# Side-chain swaps in a minibinder against a Chitiniphilus superoxide dismutase family protein

The target is a superoxide dismutase family protein from Chitiniphilus, or possibly one domain of it. Its site is a patch of strands and neighboring loops, faced by a 63-residue minibinder with an N-terminal loop and two helices.

Target sequence: MKHLSLLLAAAFSLPALAATAPPITQLSPASGSQVRGGVTLIDTADGLRVAGEITGLSPGAHGFHVHVRGNCSAPDASSAGDHYNPDAHPHGDPDPSRHHAGDLGNIEADAQGRATVAVVVPGLTAADLKGRALVVHDKPDDLRTQPSGASGDRIACGVIH

Starting binder: QPPFEFSDEFLQAMQRAYAEAAEYLRRLRRRRGGRRRRRRRRRDEEEFDRYYIELMRQLFRQQ

Backbone model:
């Protein structure tokens, strides 16, 4: 465990804490899974930072994508539509500038089924993704197969607000 | 099956974790004299991420 407590205890003023926390994107189970999580999307100088935690996963890699529609109402998350691909690039293209804007790669679940999300996506902003959905898949993104990297079923979905 | 939702209290805890990490970054930058070079800014943001993620991991372990 890192030694974080000292610096937090030194926090003094509520105005210094007035930096507004971004909305949490809640990831809810889909396709009968128990996968759940919370992530934030923050604009930075290097691009869109996506950070948080996801639990209930099988150990190993899981595809992590942005989908066009912010609608997670279907039990299998089919309501979220297709991958977000505004520039019509191929999925998993070796040239990073040629990947889908919605390709966030893989998240890695540990033996307890927990995955940390920490990725920076160049060229995107939180506004670009507002109204879209984040989707976790049951299989790894192989980074080659069209359109979704053979990532399988959608096992969690969350509307980006 | 009804959609899963975190409680309002849990959602607020996640937002507080972000606010605590943001304050940590502000204090870190004050200690370094406020110099704003691109490489130093990127390193500060990576430290924010590590701290924020650790707070989120702790929160999810307690659930």
């Amino acid at each position: 465990m890192k030694h974080l407590s000292l610096l937090l205890a030194a926090a003094f003023s509520l105005p210094a804490l007035a930096a507004t926390a971004p909305p949490i994107t809640q990831l809810s189970p889909a396709s009968g899974s128990q996968v759940r999580g919370g992530v934030t999307l923050i604009d930075t100088a290097d691009g869109l930072r996506v950070a948080g935690e996801i639990t209930g996963l099988s150990p190993g890699a899981h595809g992590f994508h942005v989908h066009v529609r912010g609608n997670c109402s279907a039990p299998d998350a089919s309501s979220a539509g297709d991958h977000y691909n505004p520039d019509a690039h191929p999925h998993g293209d070796p040239d990073p500038s040629r990947h889908h804007a919605g390709d966030l790669g893989n998240i890695e679940a540990d033996a307890q089924g927990r995955a940390t999300v920490a990725v920076v996506v160049p060229g995107l902003t939180a506004a670009d993704l507002k109204g879209r959905a984040l989707v976790v898949h049951d299989k790894p993104d192989d980074l080659r197969t069209q359109p979704s990297g053979a990532s399988g079923d959608r096992i969690a979905c969350g509307v980006i607000h | 099956q009804p959609p899963f939702e975190f409680s309002d209290e849990f959602l607020q805890a996640m937002q507080r974790a972000y606010a605590e990490a943001a304050e940590y970054l502000r204090r870190l930058r004050r200690r370094r004299g406020g110099r704003r070079r691109r490489r130093r800014r990127r390193r500060d943001e990576e430290e924010f991420d590590r701290y924020y993620i650790e707070l989120m991991r702790q929160l999810f372990r307690q659930q």

All structures and outcomes here are computed, and none has been confirmed by experiment. Each step makes swaps in the parent sequence, the best binder so far, and is compared with it.

## 1. Phe6Arg

Phe6, in the binder's N-terminal loop, packs against target Gln26, Arg36 and Gly37 and makes a backbone hydrogen bond to Gln26. With Phe6Arg, predicted binding comes out weaker than for the parent sequence. No reliable pose emerges, perhaps because a positive charge beside target Arg36 replaces a flat packing surface.

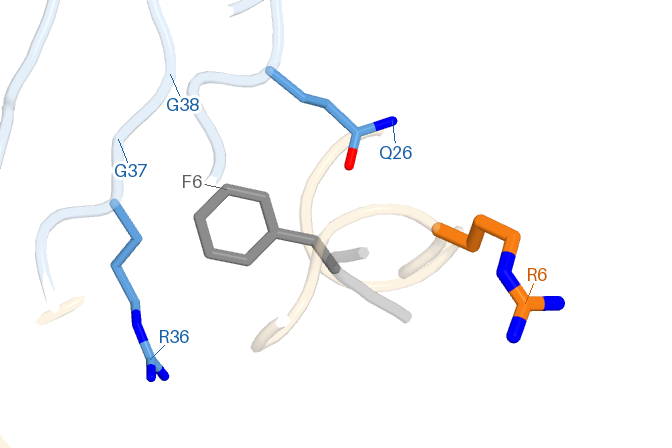
Phe6Arg near target Gln26, Arg36 and Gly37, with the old side chain gray, the new one orange and target residues blue. In every panel, a dashed line is a polar contact in that particular model; the text goes by what most predictions agree on, which may be fewer bonds.

## 2. Glu5Arg

Binder Glu5, in the same loop, only grazes target Gln26. With Glu5Arg, the binder likely ranks above the parent sequence, and the swap is carried forward. The pose shifts, but arginine also just grazes Gln26, so its contacts do not explain the gain.

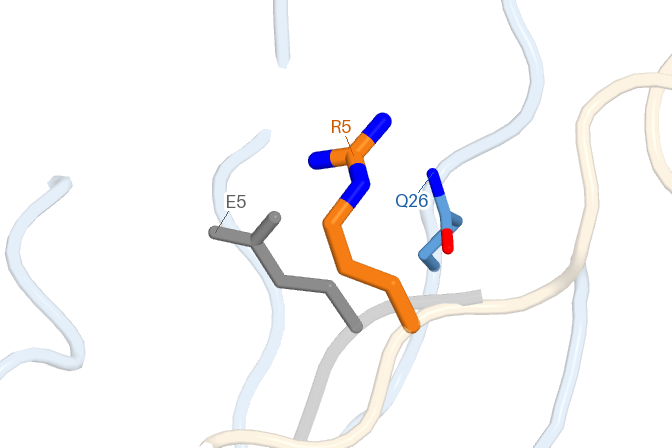
Glu5Arg beside target Gln26.

## 3. Glu45Tyr, Asp49Ile and Met56Phe

In binder helix 2, Glu45 and Asp49 form salt bridges with target Arg49, although Glu45 also lies near the like charge of target Asp46. Met56 brushes target Gly38, Gly52 and Glu53. The computed call on these swaps is unfavorable. There is no dependable pose, and lost salt bridges or added bulk at position 56 could be responsible.

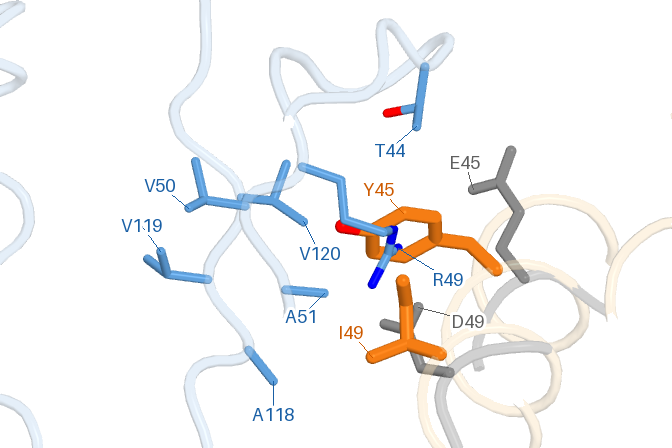
Glu45Tyr and Asp49Ile near target Thr44, Arg49 and Ala51.

## 4. Met14Ile

Met14, in binder helix 1, rests against target Ile24. The predicted outcome of Met14Ile is a loss of affinity. The variant has no confident placement, possibly because the shorter, branched isoleucine fits Ile24 less well than flexible methionine.

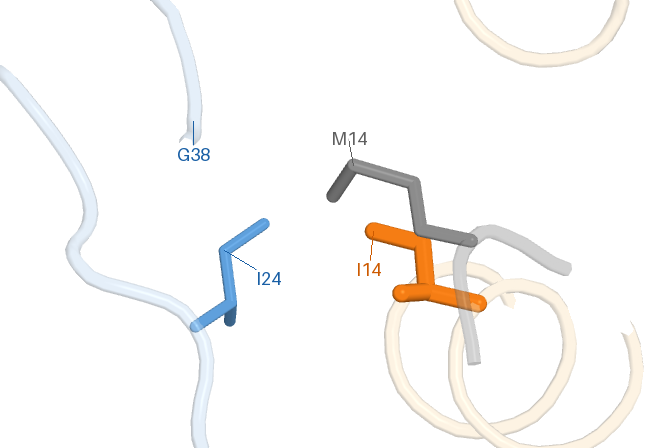
Met14Ile near target Ile24 and Gly38.

## 5. Glu45Tyr, Glu46Asp and Asp49Ile

Binder Glu45 and Asp49 both pair with target Arg49, while Glu46 has no steady contact. For these swaps, the model expects binding to rise sharply, and all three enter the parent sequence.

In a shifted pose, Tyr45 packs against target Leu17, Thr44, Ala45 and Arg49, and Ile49 against Arg49 and Ala51. The binder's new Asp46 now supplies the salt bridge to Arg49. Binder Phe48 and Tyr52 gain packing on target Ile42 and Thr40, respectively, while Phe6 loses target Arg36.

The set plausibly adds nonpolar contact and relieves charge repulsion while keeping a partner for Arg49. It differs from step 3 in both adding Glu46Asp and retaining Met56, so no single swap can take the credit.

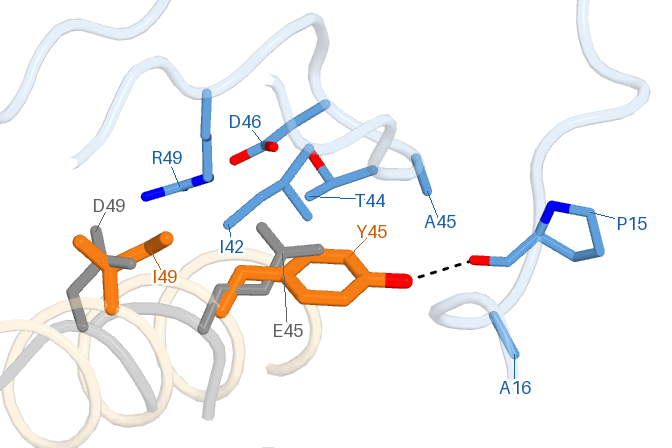
Glu45Tyr and Asp49Ile near target Ile42, Thr44, Ala45, Asp46 and Arg49.

## 6. Glu54Gly, Met56Phe and Phe60Met

In binder helix 2, Glu54 has no steady contact, Met56 lightly touches the target strands, and Phe60 packs against target Gly37 and Glu53. The variant is predicted to underperform the parent sequence by a wide margin. It adopts a different pose in which none of the new residues holds a contact. Glycine may loosen the helix, but the three effects are not separated here.

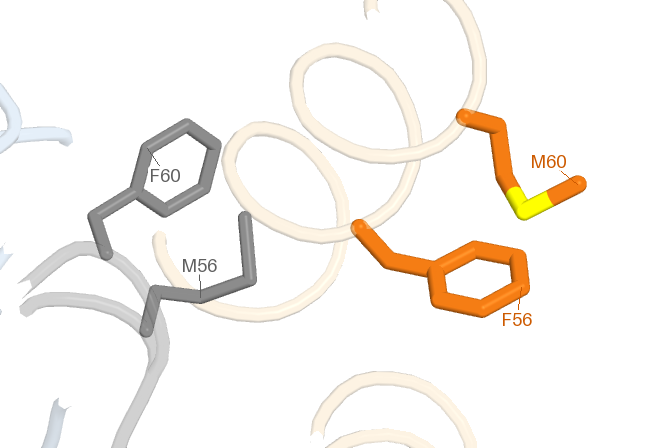
Phe60Met and Met56Phe, with no target residue close enough to be drawn.

## 7. Met56Phe

Binder Met56 skims target Gly38, Gly52 and Glu53. With Met56Phe alone, predicted binding comes out far weaker than for the parent sequence. The pose changes, leaving Phe56 against target Thr116. A rigid ring probably cannot fit where the helix passes over the two glycines, which may also account for steps 3 and 6.

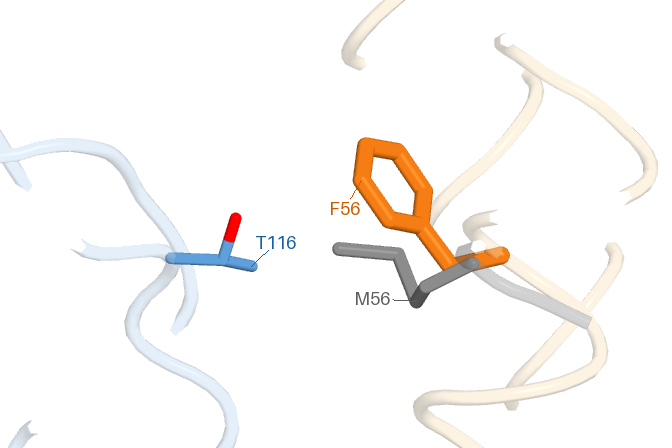
Met56Phe beside target Thr116.

## 8. Tyr18Arg

Tyr18, in binder helix 1, packs against target Thr20, Ala21, Pro22 and Ile42. With Tyr18Arg, the binder likely ranks far below the parent sequence. No reliable pose is found, and a charged side chain is presumably a poor substitute for a ring on this largely nonpolar patch.

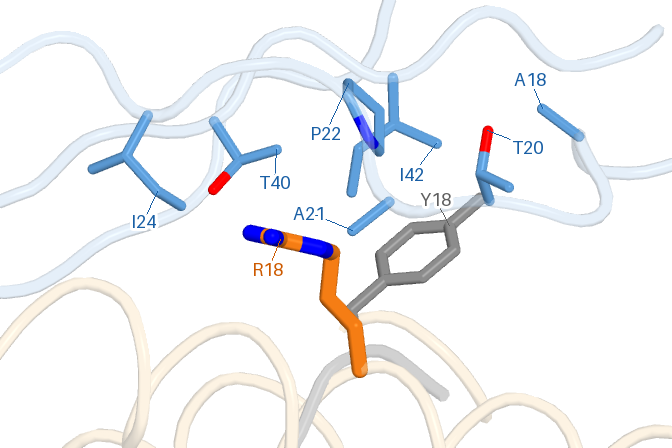
Tyr18Arg near target Thr20, Ala21, Pro22 and Ile42.

## 9. Gln15Glu, Arg36Leu and Arg43Glu

Gln15, in binder helix 1, leans on target Ala21, while the binder's loop Arg36 and helix 2 Arg43 make no steady contact. The computed call is neutral, and the parent sequence stays. Glu15 keeps the Ala21 contact and the other two positions remain unengaged, which probably explains the tolerance.

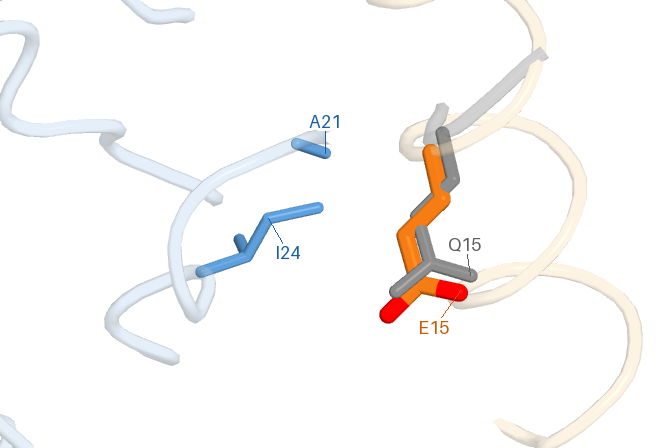
Gln15Glu near target Ala21 and Ile24.

## 10. Tyr52Leu, Met56Phe and Arg61Glu

Tyr52, in binder helix 2, hydrogen-bonds to target Thr40 and packs against Thr40, Ile42 and Ala51. Met56 skims the strands, and Arg61 grazes target Arg114. The predicted outcome is a large loss of affinity, with no trustworthy pose. Leucine cannot make tyrosine's side-chain hydrogen bond, but Met56Phe alone could explain the result.

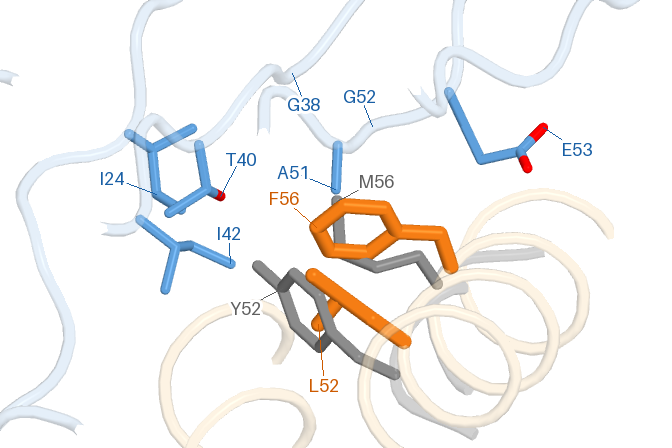
Tyr52Leu and Met56Phe near target Thr40, Ile42, Ala51 and Gly52.

## 11. Ala19Arg, Tyr52Leu and Met56Phe

Ala19, in binder helix 1, has no steady contact, whereas Tyr52 and Met56 face the target strands. The model expects binding to fall steeply and cannot place the variant with confidence. Because Met56Phe is again present, the cost of the other swaps remains unknown.

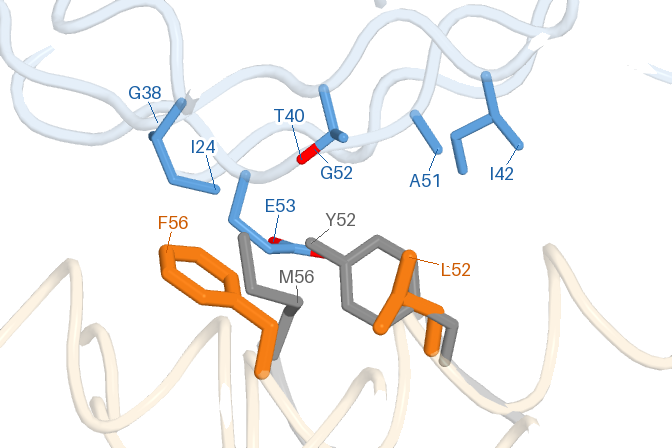
Tyr52Leu and Met56Phe near target Gly38, Thr40, Ile42 and Ala51.

## 12. Met14Ile, Gln15Glu and Met56Phe

Binder Met14 contacts target Ile24, Gln15 contacts Ala21, and Met56 lies near Gly38 and Gly52. The variant is predicted to perform far worse than the parent sequence, and its pose is unresolved. Met14Ile and Met56Phe each lowered predicted binding alone, making them likelier causes than Gln15Glu.

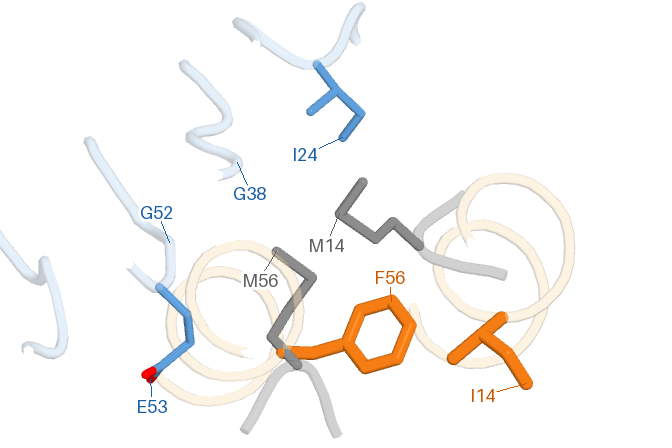
Met56Phe and Met14Ile near target Ile24, Gly38, Gly52 and Glu53.

## 13. Arg5Gln, Tyr18Arg and Ile49Leu

Binder Arg5 grazes target Gln26, Tyr18 covers the patch around Pro22, and Ile49 packs against target Arg49 and Ala51. With these swaps, predicted binding comes out much weaker, with no dependable pose. Tyr18Arg could suffice, as in step 8, so little can be said about the other two.

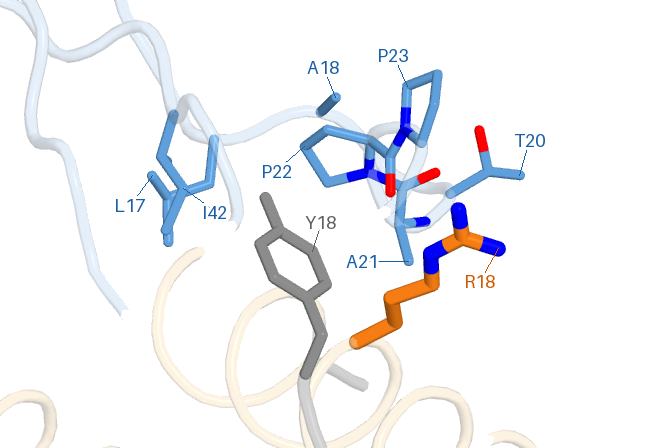
Tyr18Arg near target Thr20, Ala21, Pro22 and Ile42.

## 14. Ile53Ala

Ile53, in binder helix 2, packs against target Ala51 and Thr116. With Ile53Ala, the binder likely ranks below the parent sequence. Alanine loses Ala51 and scarcely reaches Thr116, suggesting that this position needs more nonpolar bulk.

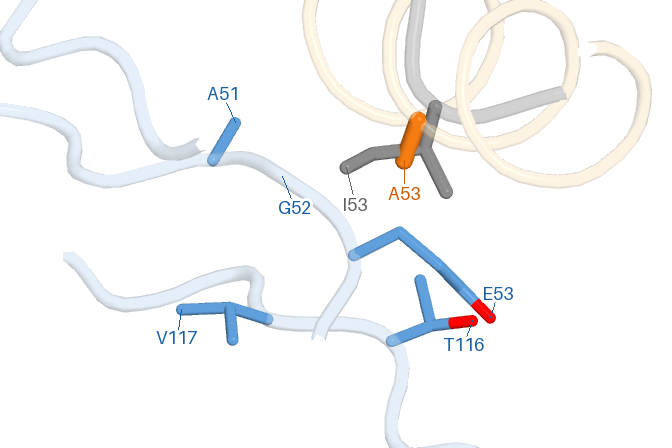
Ile53Ala near target Ala51, Gly52 and Thr116.

## 15. Phe60Met

Binder Phe60 lies against target Gly37 and Glu53. The computed call on Phe60Met is neutral, and the swap is not kept. Methionine retains only Glu53. Binder Met56 settles onto target Gly38 and Gly52, while Phe4, Leu11 and Tyr45 give up some packing. These gains and losses may roughly cancel.

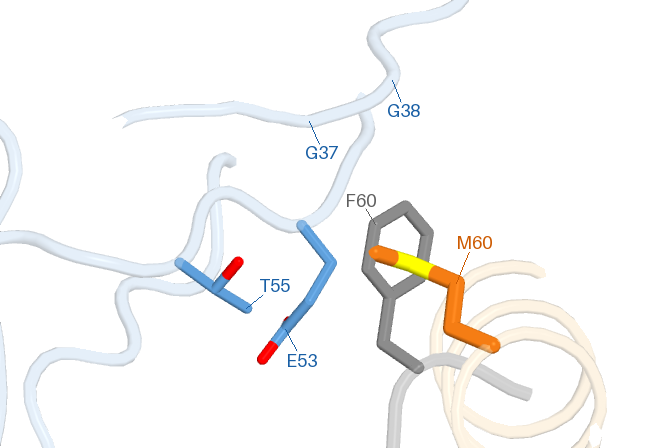
Phe60Met near target Gly37, Gly38, Glu53 and Thr55.

## 16. Phe6Val, Asp46Gln and Arg57Leu

Binder Phe6 packs against target Gln26 and Gly37, binder Asp46 pairs with target Arg49, and Arg57 rests on target Glu53. The predicted outcome is a large loss of affinity.

In a shifted pose, Val6 keeps the backbone hydrogen bond to Gln26 but trades Gly37 for Ile24. Gln46 loses the salt bridge, and Leu57 moves to target Gly52 and Thr116. Binder Phe4 also transfers its backbone hydrogen bond from target Ser28 to Gln26. The displaced loop and lost charge pair may both contribute.

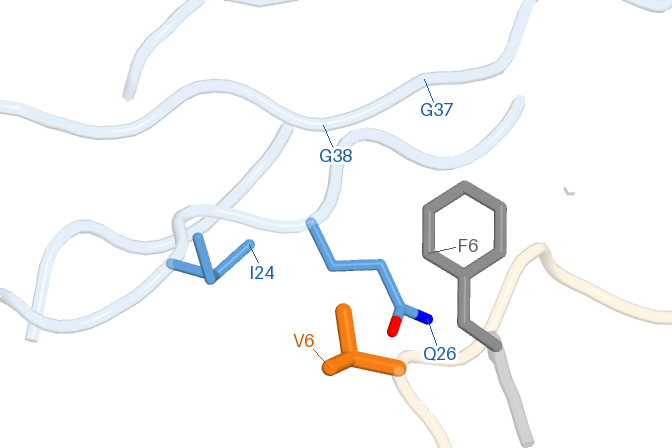
Phe6Val near target Ile24, Gln26, Gly37 and Gly38.

## The final design and what the target favors

The best design is that of step 5, carrying Glu5Arg, Glu45Tyr, Glu46Asp and Asp49Ile. It is predicted to bind far better than the starting binder, with a confidently modelled interface.

Final binder: QPPFRFSDEFLQAMQRAYAEAAEYLRRLRRRRGGRRRRRRRRRDYDEFIRYYIELMRQLFRQQ

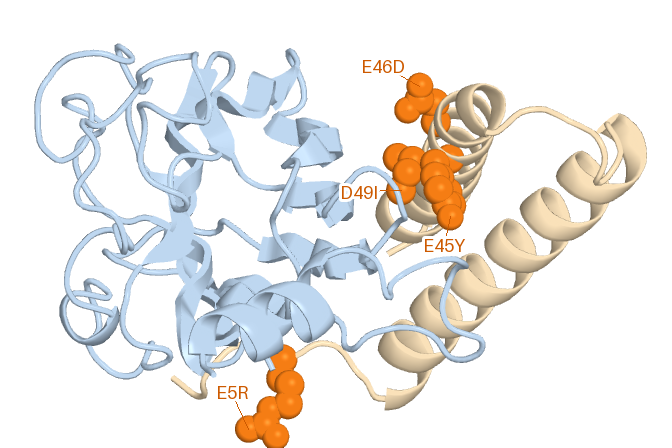
The final complex, with the target pale blue, the binder pale orange and side chains that differ from the start as orange spheres.

The predictions favor a binder loop whose backbone hydrogen-bonds to target Ser28 and Gln26 through Phe4 and Phe6, with arginine over glutamate at position 5 for unexplained reasons. In helix 1, they favor flexible Met14 against target Ile24 and aromatic Tyr18 against Pro22 and Ile42.

In helix 2, the favored arrangement is a set: Tyr45 and Ile49 pack around target Arg49 while binder Asp46 pairs with its charge. Binder position 53 prefers a sizable nonpolar side chain, and position 56 methionine over a bulky ring. Tyr52 hydrogen-bonds to target Thr40, though its value is never isolated, and position 60 accepts phenylalanine or methionine.

The predictions argue against arginine at binder position 6 or 18, isoleucine at 14, alanine at 53 and phenylalanine at 56.